Engineer: The target is chorismate mutase from the Terrabacteria group.

Target sequence: MPVRGIRGATTATENTEEAITEATEDLLRELTQLNDLDVPEICFAYFTTTHDLTAEYPAYAARRLGWLEVPLLCGHDMDVTLPNPRGVRMCIRVLLLYNTPRPQSAMRFAYMRGAAAIKSDLESLRATLLP

Starting nanobody, numbered sequentially along the chain: QVQLQESGGGLVQPGGSLRLSCAASGSISDLYSIGWYRQVPGKERELVATIFSSGSTSFADSARGRFTISRGNAKNTVYLQMNNLKPEDTAVYYCWSFPKSSYLDRTWGQGTQVTVSS

Co-folded model of the target and the binder:
Amino acid sequence: MPVRGIRGATTATENTEEAITEATEDLLRELTQLNDLDVPEICFAYFTTTHDLTAEYPAYAARRLGWLEVPLLCGHDMDVTLPNPRGVRMCIRVLLLYNTPRPQSAMRFAYMRGAAAIKSDLESLRATLLP
Amino acid sequence: QVQLQESGGGLVQPGGSLRLSCAASGSISDLYSIGWYRQVPGKERELVATIFSSGSTSFADSARGRFTISRGNAKNTVYLQMNNLKPEDTAVYYCWSFPKSSYLDRTWGQGTQVTVSS
């Protein structure tokens, strides 16, 4: 069964356990629904936060949802120290690796809350590259 | 908001079995996940078993191989079958649920006591 990548991003309103966990739970529920995910087929979930989020591991949200067997890893985003107009503060990102017969093009990504700007940039680029 | 009611707890000898039931006030197909956690007084809660809306299940290491979780036919009920029970399985068992909607909170029941003692 082929492995597909699924991306998502959201933001937390503040650097607290509650805000990070709730934002991440919402993101994971949305990705599950958009892709009709069967949780045991998730091979791996990798989370990053921007450096302004340090109060909790986003991966705990997956455990609270019942992802008891999925390997999870958290890290911080790479810092871009030169002017970066595409930077998103308080950002939580996830990359899922998922077993599915569906093609990569069928995978649905989610960009929620303040991370919607990421989707807008990608859609603008897509419009210039495709008819 | 879904309400949950547990039943089936009790006293059992080591090596015995119990079947816990969780009745939901609404359709469990509207939930992201529903399952069981347990708590020993003075210790943190442990999530032991989960069933997702797809019907797939997930288990903590302490439960894998001894417990199973299932949905009732056409009913809003989830069962936890616990086999080969050990004294360390003694705890209050709570049914819990996560809704699909982000505007609704998690819910859990009142709990049912399971005691494994000779």

Analyst: All the structures and binding outcomes here are computed predictions, not measurements.

Engineer: The first trial is F98W, in the binder's CDR3. Does it compromise recognition of the target?

Analyst: Yes, predicted recognition is severely compromised. F98 rests against the target's E25, R64 and L65, and with tryptophan the binder has no reliable pose. The larger double ring may not fit against that helical surface.

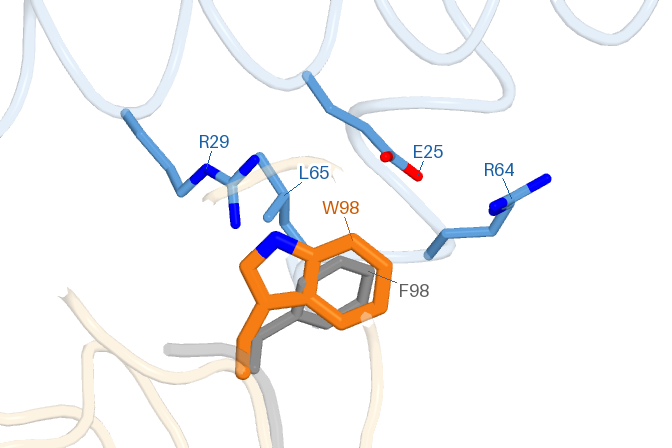
F98W overlaid on the earlier pose near target E25, R29, R64 and L65, with the old side chain gray, the new one orange and target residues blue. Each close-up shows one of several predicted models, with close polar atoms joined by dashes; the text goes by what most predictions agree on, which may be fewer bonds.

Engineer: Is S56R, in CDR2, deleterious to binding?

Analyst: Yes, it is predicted to be highly deleterious. S56 hydrogen-bonds to the target's D38 and sits against its P40, while the arginine variant finds no dependable placement. Arginine could in principle pair with aspartate, but this spot probably needs a short side chain.

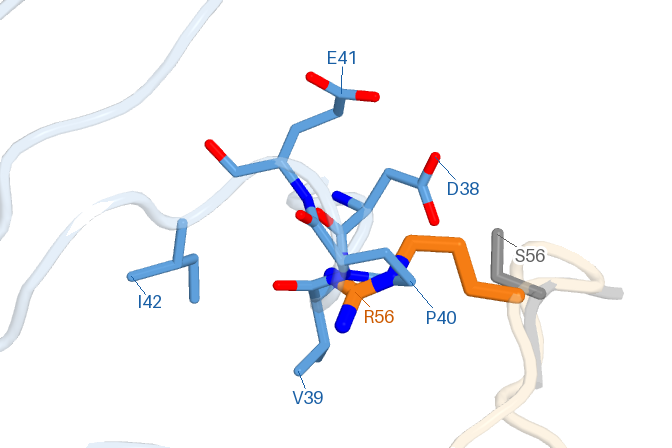
S56R overlaid on the earlier pose, beside target residues D38 through I42.

Engineer: Assess whether R106V, in CDR3, damages binding.

Analyst: It does; predicted binding suffers badly. R106 lies against the target's R64 despite their shared positive charge. Valine removes that repulsion, yet leaves no convincing pose. The long side chain may supply useful packing, though the contacts don't explain so large a loss.

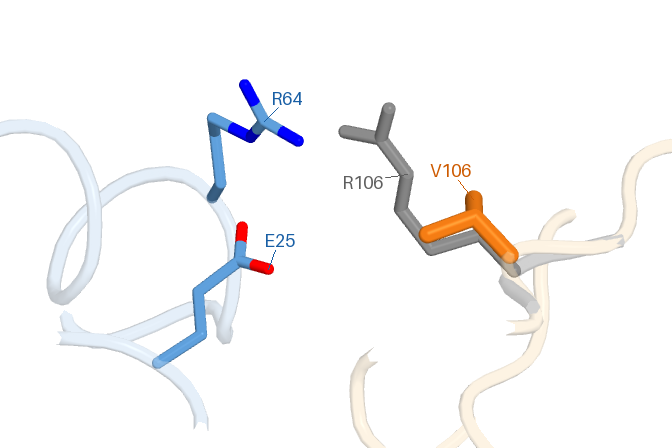
R106V overlaid on the earlier pose, near target E25 and R64.

Engineer: Give me a call on S102R, also in CDR3: keep, cut, or indifferent?

Analyst: Keep; predicted binding improves. Serine only grazes the target's D26 and R29, whereas arginine settles against D26. Its reach and positive charge plausibly suit that acidic residue. This design becomes the template, the one that substitutions are made on and compared with.

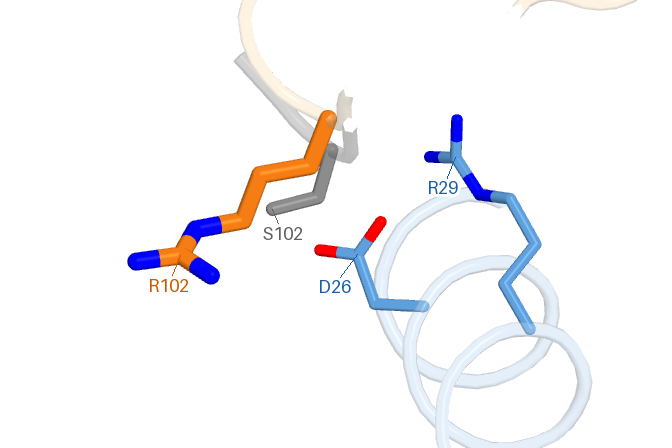
S102R with target D26 and R29.

Engineer: Up, down, or flat: binding after F98W on this template?

Analyst: Down, in the prediction. Tryptophan keeps phenylalanine's packing against the target's E25, R29 and L65, but trades packing on target R64 for a hydrogen bond to its backbone. New contacts appear elsewhere, including binder R102 against target E30, without making up the difference. I infer that phenylalanine's shape fits better, so it stays.

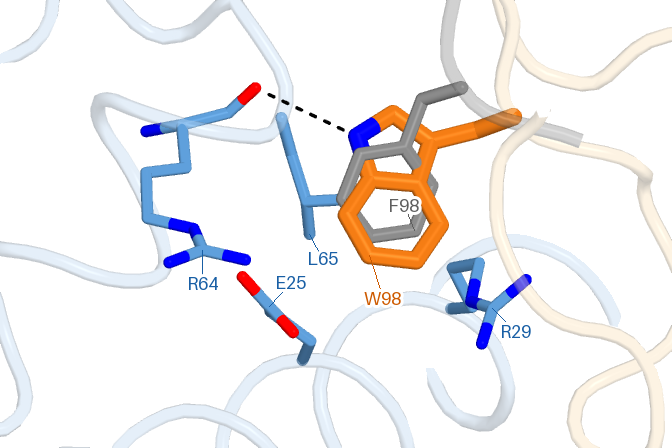
F98W among target E25, R29, R64 and L65.

Engineer: Predict the outcome of P99Y, the next CDR3 position, on complex formation.

Analyst: Complex formation is predicted to be disfavoured. The backbone of P99 hydrogen-bonds to the target's R29, and tyrosine scarcely reaches that residue. Binder R102 also ends up near the like-charged target R113. Proline's rigidity may hold the loop in position for the backbone bond.

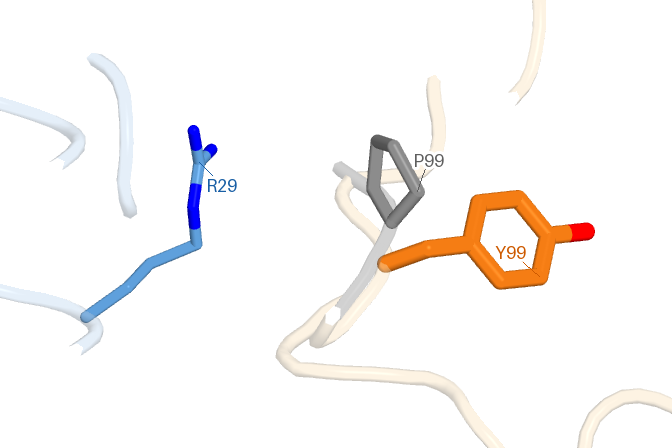
P99Y beside target R29.

Engineer: Does F59H, in CDR2, compromise recognition?

Analyst: No, predicted recognition is essentially unaffected. The backbone hydrogen bond from F59 to the target's E69 gives way to glancing contact with L68 and E69. Meanwhile binder F52, S58 and R106 gain packing, which may offset the loss. The template keeps F59.

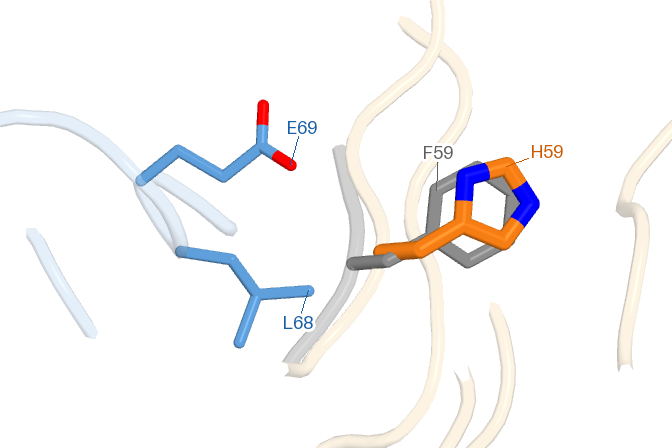
F59H near target L68 and E69.

Engineer: Is the same swap at another CDR2 position, F52H, deleterious?

Analyst: Yes, severely so in the model. F52 covers the target's V39, G66 and W67, and with histidine no trustworthy pose emerges. A smaller, more polar ring is probably a poor match for this hydrophobic patch.

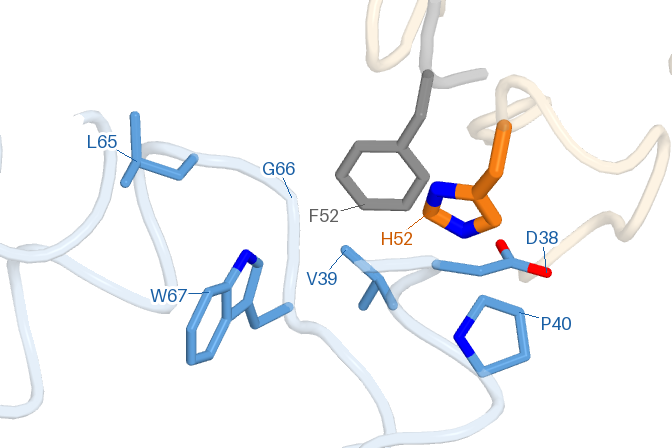
F52H with target D38, V39, P40, L65, G66 and W67.

Engineer: Assess whether L104K, in CDR3, damages binding.

Analyst: It doesn't; predicted binding improves, and this becomes the template. Leucine has no consistent contact with the target, while K104 hydrogen-bonds through its backbone to target R29. Binder L47, F52 and S58 also gain packing on target G66, P40 and E69, respectively. Since the new bond doesn't use the side chain, lysine may help indirectly, by favouring a loop shape that seats the binder better.

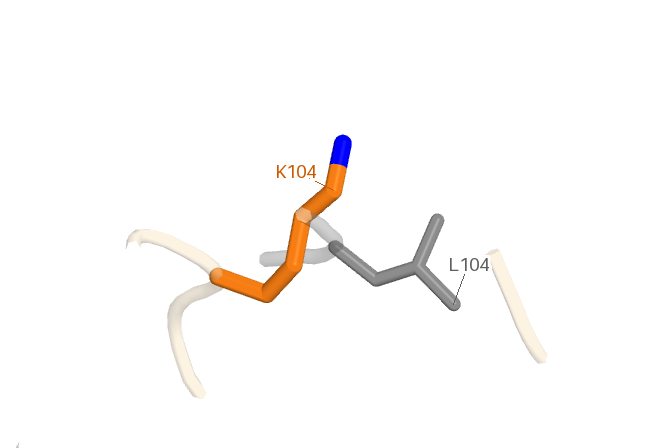
L104K, with no target residue close enough to draw.

Engineer: Keep, cut, or indifferent on K104R?

Analyst: Indifferent; predicted binding is flat. Arginine makes the same backbone hydrogen bond to the target's R29, which suggests that either long, positive side chain serves here. The template retains lysine.

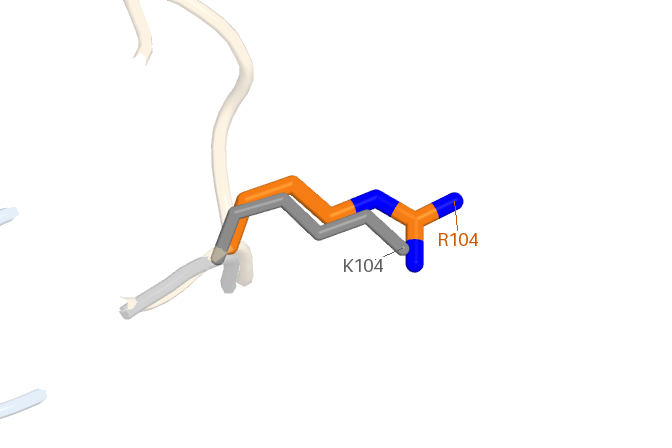
K104R, with no target residue within drawing range.

Engineer: Up, down, or flat after W96Y, at the base of CDR3?

Analyst: Predicted binding goes down. W96 lies against the target's L65 and G66, but tyrosine makes no lasting contact. Hydrogen bonds from binder Y32 to target T32 and from binder S33 to the target's L65 backbone also disappear. Others form, including binder Y37 to the target's R64 backbone, so the interface seems to shift without the broad tryptophan ring to support it.

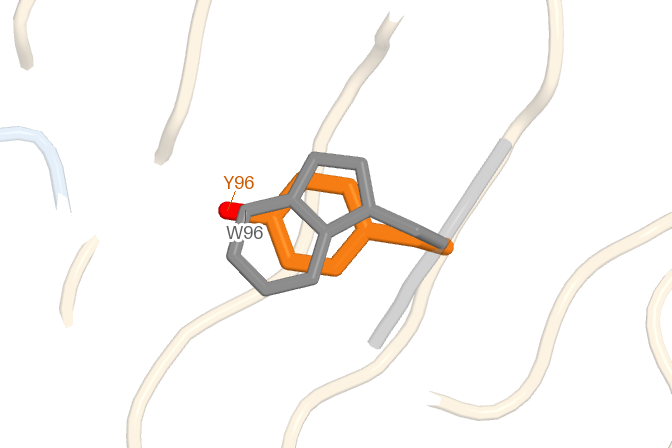
W96Y, with the old binder overlaid on the new pose and no target residue near enough to draw.

Engineer: Predict the effect of Y32S, in CDR1, on complex formation.

Analyst: It is predicted to be strongly disfavoured. Binder Y32 packs against the target's R29, T32 and L65 while hydrogen-bonding to its T32 and W67. With serine, the model cannot place the binder with confidence. Serine still has a hydroxyl, but presumably lacks the bulk and reach for either job.

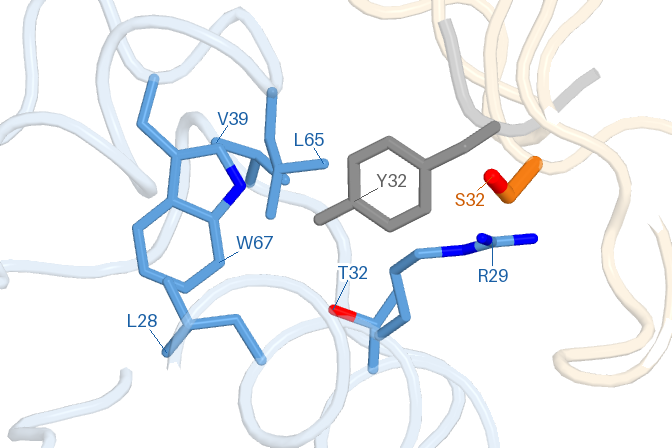
Y32S among target L28, R29, T32, V39, L65 and W67.

Engineer: Does F52I, in CDR2, compromise recognition?

Analyst: Yes, predicted recognition drops sharply. In this template F52 spans the target's V39, P40, G66 and W67, and isoleucine yields no reliable pose. Together with the histidine result, this suggests that neither hydrophobicity nor a ring is enough alone. Phenylalanine offers both in one flat face.

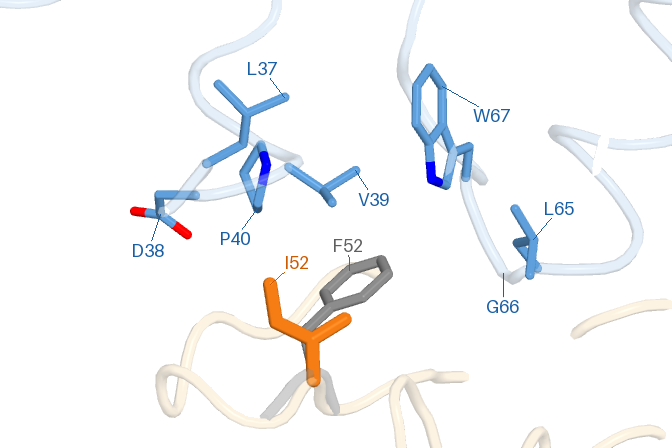
F52I overlaid on the earlier pose, with target L37 through P40 and L65 through W67.

Engineer: Is F98W deleterious now that the template carries both R102 and K104?

Analyst: Yes, the predicted loss is large. Tryptophan again exchanges packing on the target's R64 for a hydrogen bond to its backbone. Binder R102 gains a salt bridge to target E30, but binder L47 and T50 lose interactions with target G66, and F52 loses target P40. The extra bulk may push the binder out of its best fit, consistent with tryptophan faring worse in all three backgrounds.

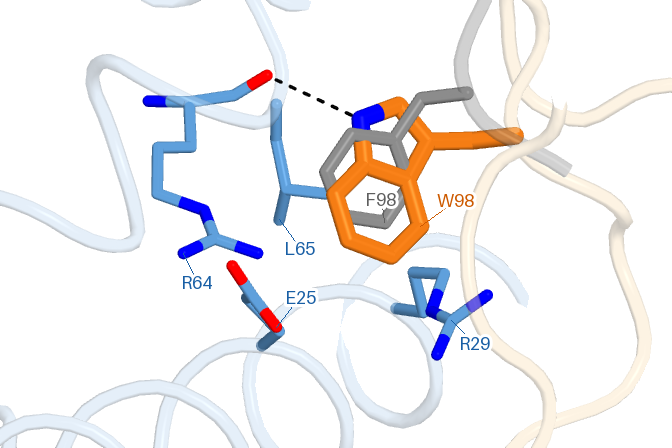
F98W with target E25, R29, R64 and L65.

Engineer: Assess whether Y103T, in CDR3, damages binding.

Analyst: It does; predicted binding suffers. The backbone of Y103 hydrogen-bonds to the target's D26, whereas threonine holds no stable contact. Binder L47 and F52 also lose packing on target G66 and P40. Threonine branches close to the backbone, which may alter the loop shape that bond needs.

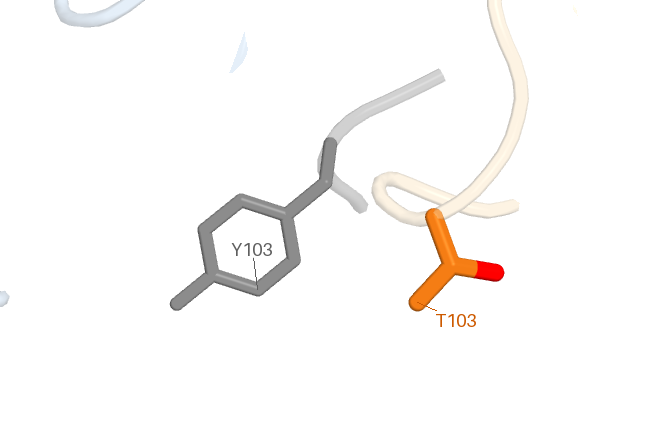
Y103T, with the old binder overlaid on the new pose and no target residue close enough to draw.

Engineer: What is your call on R102S, restoring the original serine: keep, cut, or indifferent?

Analyst: Cut; predicted binding worsens. R102 now forms a salt bridge with the target's D26 and packs against its D26 and M112. Serine keeps only the D26 packing, and binder L47 and F52 again lose contacts. Arginine's charge pairing and reach apparently outweigh its closeness to the positive target R113.

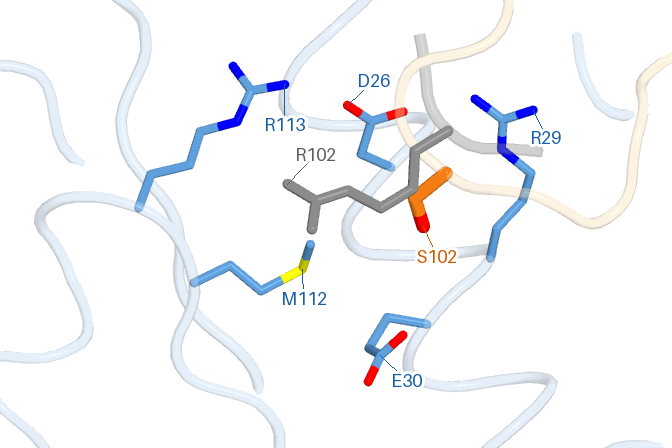
R102S with target D26, R29, E30, M112 and R113.

Engineer: Which design comes out best overall?

Analyst: The one carrying S102R and L104K. It has a confidently modelled interface and is predicted to bind far better than the starting nanobody.

Final sequence: QVQLQESGGGLVQPGGSLRLSCAASGSISDLYSIGWYRQVPGKERELVATIFSSGSTSFADSARGRFTISRGNAKNTVYLQMNNLKPEDTAVYYCWSFPKSRYKDRTWGQGTQVTVSS

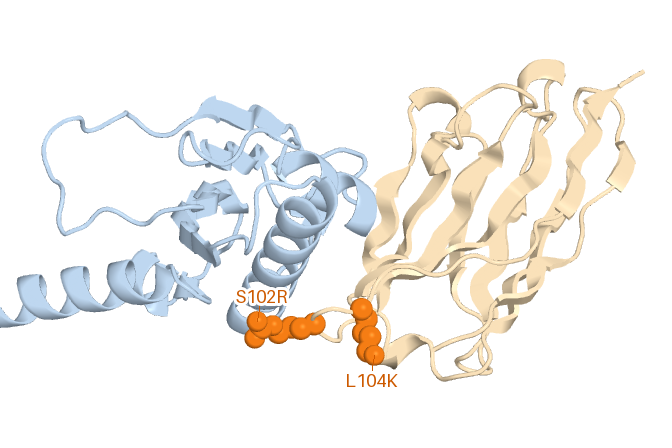
The whole final complex, with the target pale blue, the binder pale orange and the side chains changed by S102R and L104K as orange spheres.

Engineer: What does this target want from a binder?

Analyst: The predictions favor closely fitted aromatic side chains on the target's L65 to W67 stretch and the surfaces around it. On the binder, that means tyrosine at 32 for packing and hydrogen bonds, phenylalanine at 52 and 98, and tryptophan at 96. Small serines at 54 and 56 hydrogen-bond to target D38, though only 56 is varied here.

In CDR3, they favor arginine at 102 to pair with target D26, and lysine or arginine at 104. Binder P99, Y103 and K104 attach through their backbones to target R29 and D26, so loop shape probably matters alongside side-chain chemistry. Binder position 59 tolerates histidine.

They argue against shrinking the aromatics at 32, 52, 96 or 103, enlarging 56 or 98, and putting tyrosine in place of P99. They also warn against trading binder R106 for valine to relieve a like-charge contact. An extra hydrogen bond or salt bridge is no assurance of better predicted binding when the surrounding fit is lost.